# Side-chain changes in a minibinder against a Streptomyces SseB N-terminal domain-containing protein

The starting design was a 69-residue helical minibinder, modelled with its second helix lying across the target, an SseB protein N-terminal domain-containing protein from Streptomyces.

Target sequence: MAGSDQPRPDAREETERRRRAFAVLLGEFRRTPVLVPLGDGPGPDAERGLLTADLGGVGFILAFSDEQALARYAVARGEAARKWRYRTVLGARLLDVAVPAAGVPCGVALDCADGEGGMVFPPVRGVVPDAVAVDVDGGAGDER

Starting design: SSAEEKFKKAEELLKELEKKYGNKDEESRLMVWIIRKLFELLKIADPEDPKYRSIAEILIRKGREALAQ

A model of the two together, with the target as the first chain:
């Protein structure tokens, strides 16, 4: 120990463990088919968009690990009687194809009715393609 | 401001959002849940990583907008 007045070593180890855990979860998500409900609207399934939540101009596609996770969301919404139609989509295709097609900064919210069991994949570099990641500088990056 | 200042501001905004919106309607609860998940990512992000700034900016801007309602 270098005599630092920074967080204790066990807190840093826990942080690093959680950071690694997120990277593992992202990789697992990319390899996993998930259920993505279609947005509410008339007409055939092929003309419906994916269900998304809007957080002030940043979208989050709602994805569910299985039918039970989707059912928990339906109950939380008071819509358990609704006939929920969905597409089964590989997580990687959500992040690499559907997110870029959204036309706004967009991430994915997985299992949003599951509290701590759920996860958010934000629209940042390393999670979504760089071309559609949020860039807080907006212009000529002064990165260094 | 420093990464610590952004973190503290984001934490304060999350607490206020949970108080104001946590028991309102399902859309508000979903918003708060997403913001809380983003804050949990901020806790583990490297302050030197550009992702830290991006996540913090999302939290602070959107938290302020929601509280202004």
């Amino acid at each position: 120990m270098a005599g630092s007045d920074q967080p204790r070593p066990d807190a840093r180890e826990e942080t690093e463990r959680r950071r690694r855990a997120f990277a593992v979860l992202l990789g697992e998500f990319r390899r996993t088919p998930v259920l993505v409900p279609l947005g509410d609207g008339p007409g055939p399934d092929a003309e419906r968009g994916l269900l998304t939540a809007d957080l002030g101009g940043v979208g989050f596609i709602l994805a569910f690990s299985d039918e039970q996770a989707l059912a928990r969301y339906a109950v939380a919404r008071g819509e358990a009687a609704r006939k929920w139609r969905y597409r089964t989509v590989l997580g990687a295709r959500l992040l690499d194809v559907a997110v870029p097609a959204a036309g706004v900064p967009c991430g994915v919210a997985l299992d949003c009715a599951d509290g701590e069991g759920g996860m958010v994949f934000p629209p940042v570099r390393g999670v979504v393609p760089d071309a559609v990641a949020v860039d807080v500088d907006g212009g000529a990056g002064d990165e260094r | 401001s420093s990464a610590e200042e952004k973190f503290k501001k984001a934490e304060e905004l999350l607490k206020e959002l949970e108080k104001k919106y946590g028991n309102k309607d399902e859309e508000s609860r979903l918003m708060v849940w997403i913001i809380r998940k983003l804050f949990e990512l901020l806790k583990i992000a490297d302050p030197e990583d550009p992702k830290y700034r991006s996540i913090a900016e999302i939290l602070i801007r959107k938290g302020r907008e929601a509280l202004a309602q």

On binder helix 2, Leu30, Met31, Ile34 and Ile35 covered a nonpolar patch that included target Ala53, Leu55, Phe60 and Cys112. Binder Trp33 and Lys37 hydrogen-bonded to the backbone of the target's Gly115–Gly118 loop, while binder Leu38 and Leu41 rested against target Pro122. Helix 3 added contacts through Lys51, Glu57 and Lys62.

All structures and changes in binding were predicted computationally, and none was confirmed by measurement. Each design was made from the best one so far, the incumbent, and compared with it.

## 1. Trp33→Phe + Leu41→Asn

Trp33→Phe + Leu41→Asn in the binder was predicted to weaken binding. Phe33 stayed against target Cys112, Gly118 and Val120 but, lacking the indole NH, lost the hydrogen bond to target Gly115. Asn41 exchanged nonpolar contact with target Phe22 and Pro122 for a hydrogen bond to the target's Val120 backbone. Neither mutation could be blamed alone, and the starting design remained the incumbent.

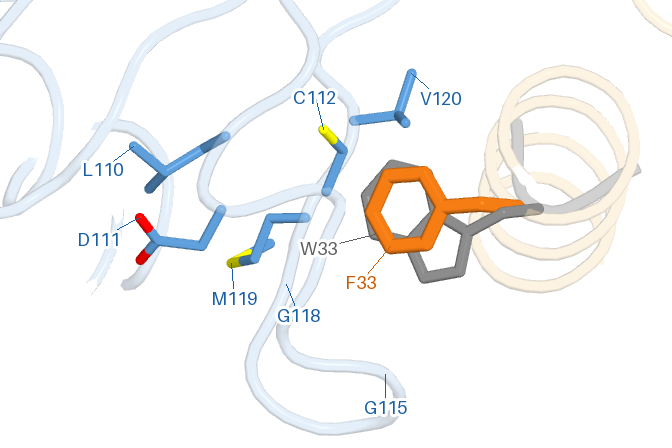
Trp33→Phe near target Cys112, Gly115 and Val120, with the old side chain gray, the new one orange and target residues blue. Dashes in these pictures mark polar contacts in a single prediction; the discussion ignores those that don't recur across predictions.

## 2. Trp33→Thr + Ser54→Ile

The predicted affinity of the Trp33→Thr + Ser54→Ile design came out behind the incumbent's. Of the indole's target partners, the small threonine reached only Cys112. On helix 3, where Ser54 had only grazed the target, Ile54 leaned on target Asp135, an unpromising partner for a hydrocarbon. The binder also shifted on the target, complicating any attribution.

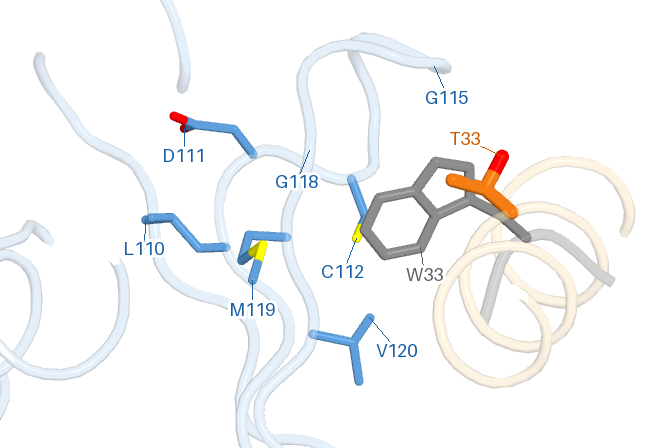
Trp33→Thr beside target Asp111, Cys112 and Gly118.

## 3. Leu41→Gln + Lys51→Trp

With Leu41→Gln + Lys51→Trp, the interface was predicted to bind far worse. Gln41 left target Phe22 and Pro122 to hydrogen-bond with the target's Val120 backbone. On helix 3, Trp51 kept the lysine's contact with target Val124 but lost that with Arg125. Binder Lys37 also lost its bonds to target Gly115 and Glu116, so a looser hold on that loop may have contributed.

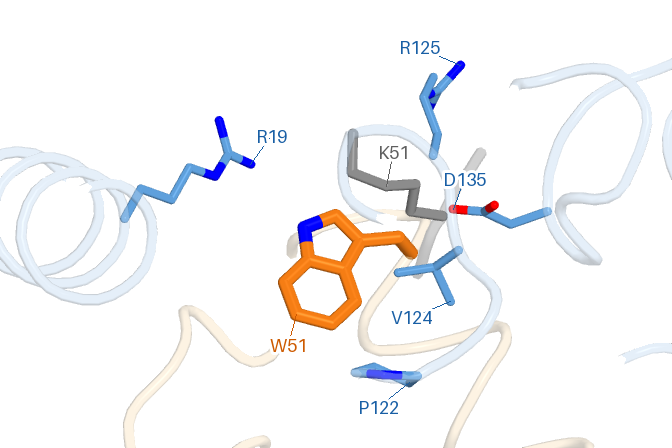
Lys51→Trp with target Pro122, Val124 and Arg125.

## 4. Leu30→Tyr + Lys51→Arg

The binder carrying Leu30→Tyr + Lys51→Arg greatly underperformed the incumbent in predicted binding. Leu30 had sat among target Ala53, Leu62 and Cys112, whereas Tyr30 met target Tyr73 and Cys112, suggesting that the ring fitted the aliphatic site poorly. Arg51 preserved the positive charge and the contact with target Arg125, but no longer lay against target Val124.

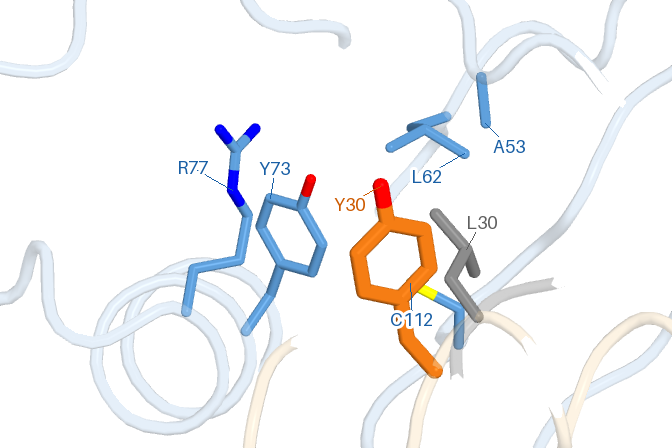
Leu30→Tyr among target Ala53, Leu62, Tyr73 and Cys112.

## 5. Ile34→Leu + Lys37→Phe

Predicted binding by the Ile34→Leu + Lys37→Phe design trailed that of the incumbent. Leu34 met target Phe60, as isoleucine had. Phe37 spread over target Glu116, Gly118, Met119 and Val120 but could not replace the lysine's hydrogen bonds. Backbone carbonyls suit an ammonium group better than a phenyl ring, which may explain part of the loss.

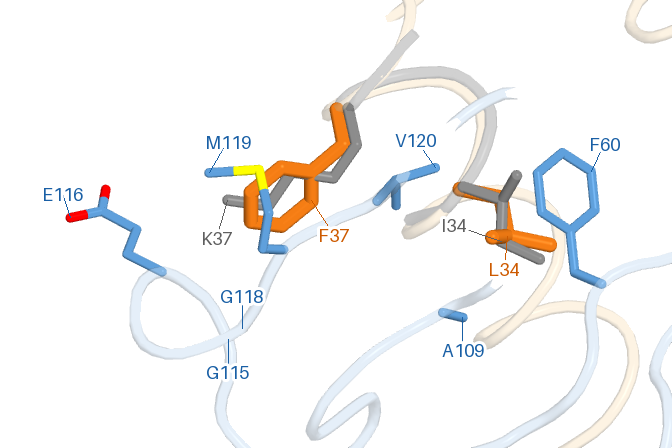
Ile34→Leu + Lys37→Phe with target Phe60, Glu116, Gly118 and Val120.

## 6. Glu26→Asp + Leu30→Val

Introducing Glu26→Asp + Leu30→Val weakened modelled binding. Both mutations shortened side chains near the start of helix 2. Asp26 still reached target Arg77 but not Ala76, and Val30 only skimmed target Ala53, Leu62 and Cys112, against which leucine had nestled. Preserving charge and hydrophobicity apparently did not make up for the lost reach.

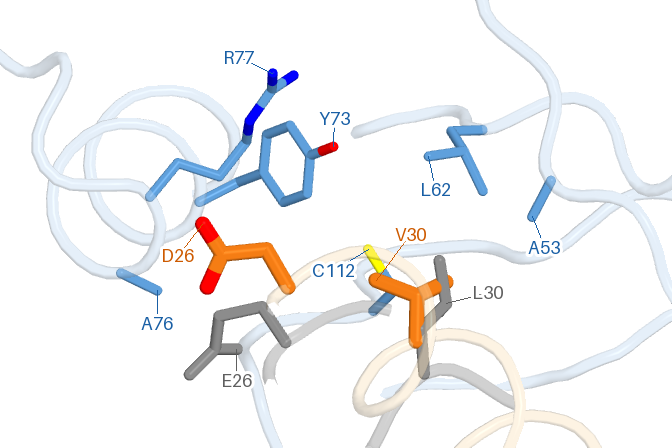
Glu26→Asp + Leu30→Val near target Ala53, Leu62, Ala76 and Arg77.

## 7. Trp33→Ile + Ser54→Val

The computed affinity of the Trp33→Ile + Ser54→Val design fell far behind the incumbent's. Ile33 reduced the indole's broad footprint to a glancing contact with target Cys112, while Val54 settled against target Val134 and Asp135. Binder Leu30, Met31 and Leu38 lost contact with target Leu62, Leu55 and Pro122, respectively, so the cost may have been spread along helix 2.

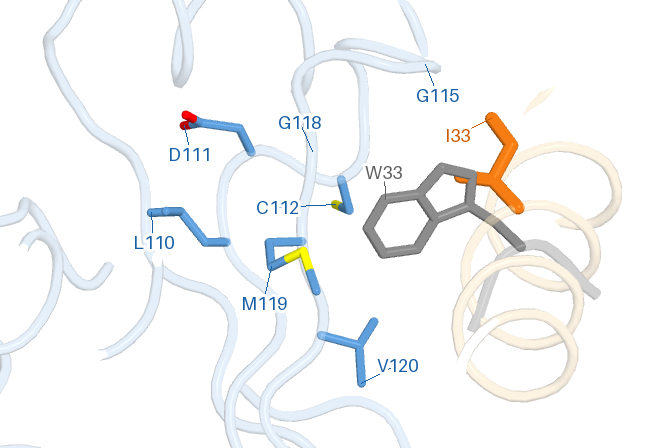
Trp33→Ile beside target Cys112, Gly118 and Val120.

## 8. Ile44→Leu + Arg53→Leu

With Ile44→Leu + Arg53→Leu, the interface was predicted to bind about as well as before. Late in helix 2, Leu44 remained against target Arg18, although the backbone hydrogen bond to target Arg19 disappeared. Position 53 on helix 3 made no lasting target contact with either side chain. These modest changes were consistent with the tie, and the incumbent was retained.

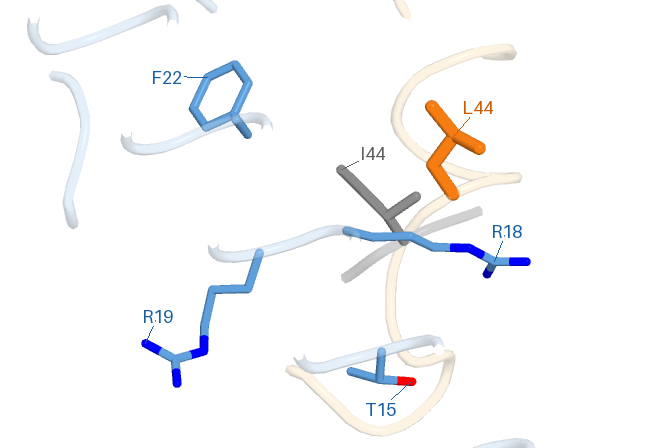
Ile44→Leu next to target Arg18, Arg19 and Phe22.

## 9. Ile34→Leu + Lys37→Tyr

The binder carrying Ile34→Leu + Lys37→Tyr was predicted to underperform the incumbent by a wide margin. Leu34 again met target Phe60. Tyr37 lay over target Gly118, Met119 and Val120, but its hydroxyl restored none of the lysine's backbone bonds. This again suggested a preference for lysine, although both aromatic substitutions came with Leu34, which could have shared the blame.

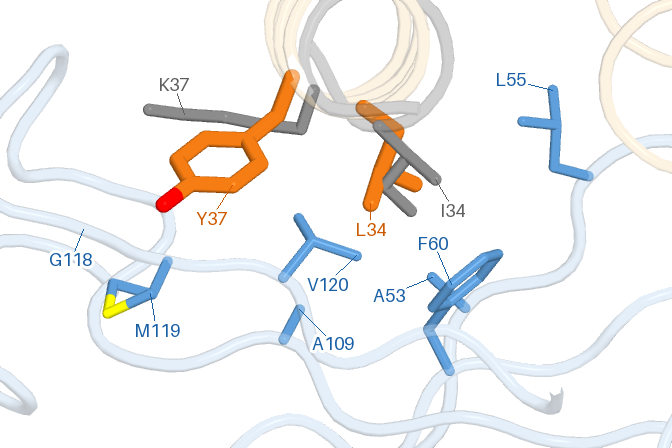
Ile34→Leu + Lys37→Tyr with target Phe60, Gly118, Met119 and Val120.

## 10. Ala3→Pro + Ile58→Leu

Predicted binding by the Ala3→Pro + Ile58→Leu design surpassed that of the incumbent. Position 3 on helix 1 had no persistent target contact before or after. On helix 3, Ile58 had brushed target Val134, and Leu58 touched target Val58 and Pro123 just as lightly. The contacts did not explain the gain. Both mutations were carried forward in the new incumbent.

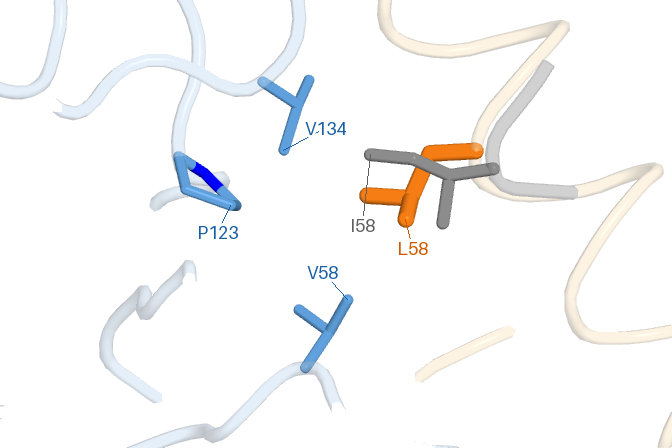
Ile58→Leu near target Val58, Pro123 and Val134.

## 11. Leu41→Val + Asp46→Tyr

Leu41→Val + Asp46→Tyr in the binder weakened predicted binding. Val41 preserved the contacts with target Phe22 and Pro122. In the loop after helix 2, Asp46 had formed a salt bridge with target Arg19, whereas the neutral Tyr46 found no stable partner. Losing that charge pair was a plausible cost, although the binder also moved and its Lys37 lost backbone bonds to target Gly115 and Glu116.

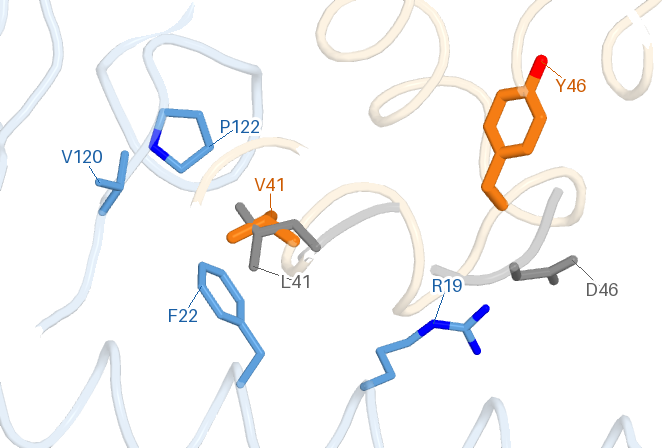
Leu41→Val + Asp46→Tyr with target Arg19, Phe22 and Pro122.

## 12. Ile34→Leu + Leu41→Ile

The expected affinity of the Ile34→Leu + Leu41→Ile design came out far behind the incumbent's. Position 34 still met target Phe60, and position 41 still met target Phe22 and Pro122. However, the binder changed its seating, and contacts were lost from its Met31 to target Leu55 and from its Leu38 to target Pro122. Side-chain branching therefore seemed to matter even at constant size.

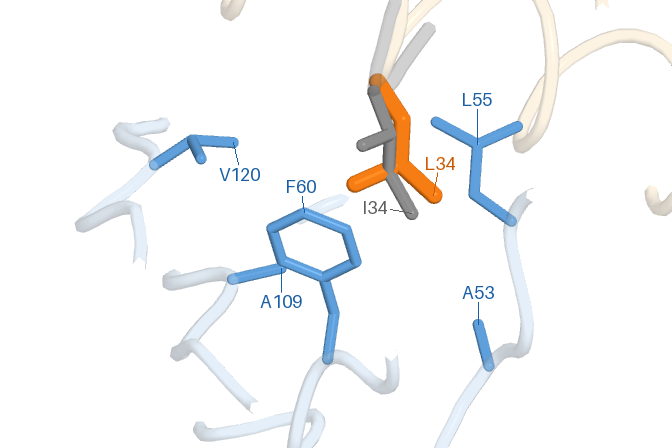
Ile34→Leu among target Leu55, Phe60, Ala109 and Val120.

## 13. Lys9→Leu + Trp33→Glu

With Lys9→Leu + Trp33→Glu, the modelled interface bound about as well as the incumbent's. Position 9 on helix 1 held no steady target contact in either form. Glu33 only grazed target Cys112 and Gly115, giving up the indole's packing and hydrogen bond. The contacts did not account for this tolerance, which cautioned against treating Trp33 as indispensable. Neither mutation was kept.

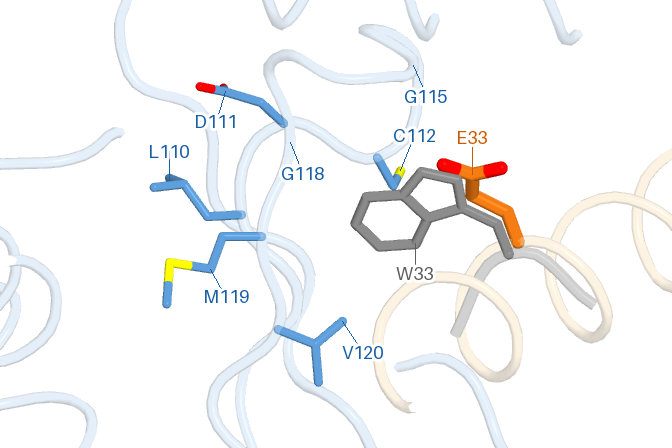
Trp33→Glu beside target Cys112, Gly115 and Gly118.

## 14. Glu57→Ile + Leu58→Ile

The binder carrying Glu57→Ile + Leu58→Ile underperformed the incumbent in computed binding. On helix 3, Ile57 removed a negative charge close to target Glu143 and rested against that residue. The restored Ile58 engaged target Pro123 and Val134 more closely than leucine had. These seemingly favorable changes did not explain the result, although binder Ile55 lost its contact with target Pro122.

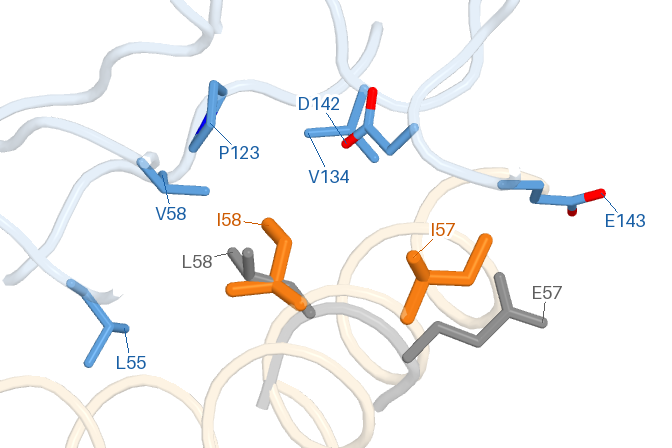
Glu57→Ile + Leu58→Ile near target Pro123, Val134, Asp142 and Glu143.

## 15. Leu41→Asn + Lys51→Leu

Predicted binding by the Leu41→Asn + Lys51→Leu design exceeded that of the incumbent. Asn41 gave up target Pro122 but kept target Phe22 and added a hydrogen bond to the target's Val120 backbone. Position 51 switched from target Arg125 to Phe22, a natural partner for leucine, and binder Ile44 gained contact with target Ala21. Asn41 had also appeared in the lower-ranked design 1, so its value may depend on its neighbors, or Leu51 may have supplied the gain. Both mutations were carried forward.

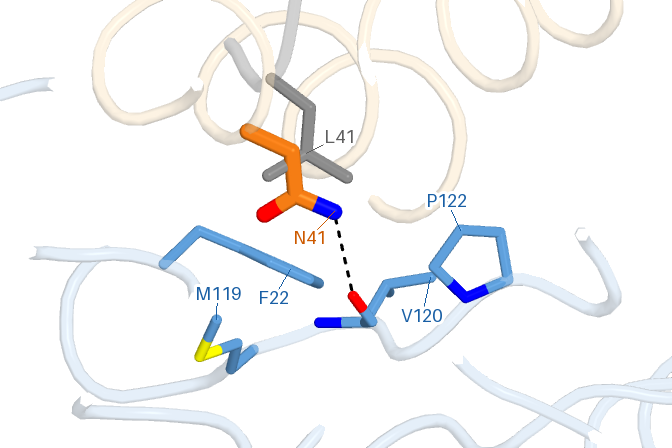
Leu41→Asn with target Phe22, Val120 and Pro122.

## 16. Ile34→His + Arg64→Tyr

Introducing Ile34→His + Arg64→Tyr was predicted to weaken binding. His34 remained against target Phe60 but exchanged target Val120 for Ala109, placing a polar ring in nonpolar surroundings that probably suited isoleucine better. On helix 3, Tyr64 lost the arginine's faint contact with target Glu143. The incumbent was retained.

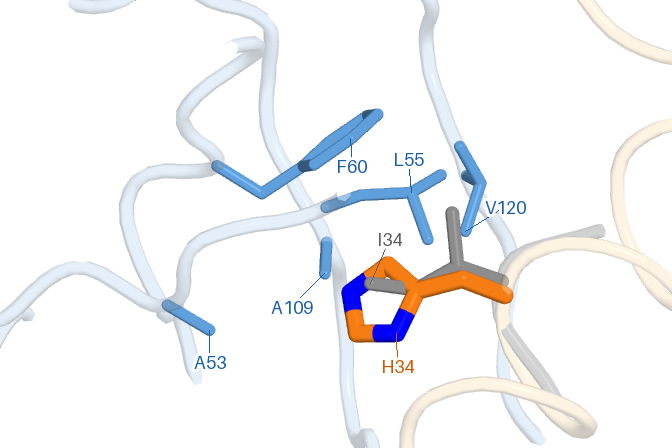
Ile34→His among target Phe60, Ala109 and Val120.

## The final design and the target's preferences

The best design overall was design 15, which carried Ala3→Pro + Leu41→Asn + Lys51→Leu + Ile58→Leu. It was predicted to bind far better than the start, and its interface was modelled with confidence.

Final design: SSPEEKFKKAEELLKELEKKYGNKDEESRLMVWIIRKLFENLKIADPEDPLYRSIAELLIRKGREALAQ

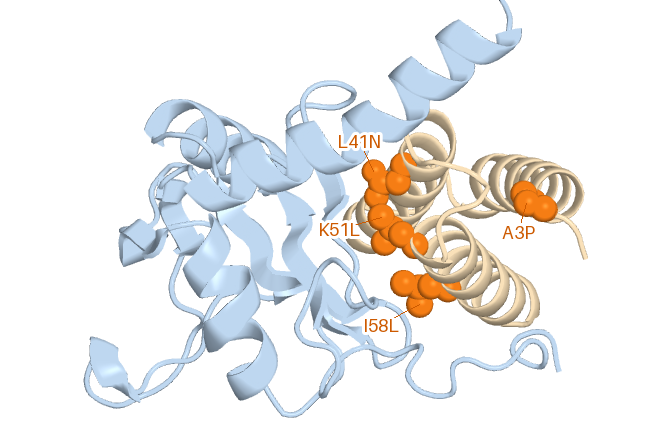
The final complex, with the target pale blue, the binder pale orange and side chains that differ from the start as orange spheres.

The predictions favored an interface carried by binder helix 2, although paired mutations left each single-residue preference an inference. Aliphatic Leu30, Met31, Ile34 and Ile35 suited the patch around target Ala53, Leu55 and Phe60. Hydrogen-bond donors, binder Lys37 and Asn41, suited the target backbone from Glu116 to Val120, with Asn41 favored alongside a nonpolar Leu51 against target Phe22. An acidic binder Asp46 complemented target Arg19, and binder Leu58 was favored together with Pro3. Binder Trp33 made broad contacts, yet a design with glutamate there held level.

The predictions disfavored designs with a smaller or aromatic residue at binder position 30, leucine or histidine at 34, an aromatic ring at 37, or no acid at 46. Added hydrophobic contact alone did not ensure better predicted binding, and even exchanges between leucine and isoleucine could not be assumed harmless.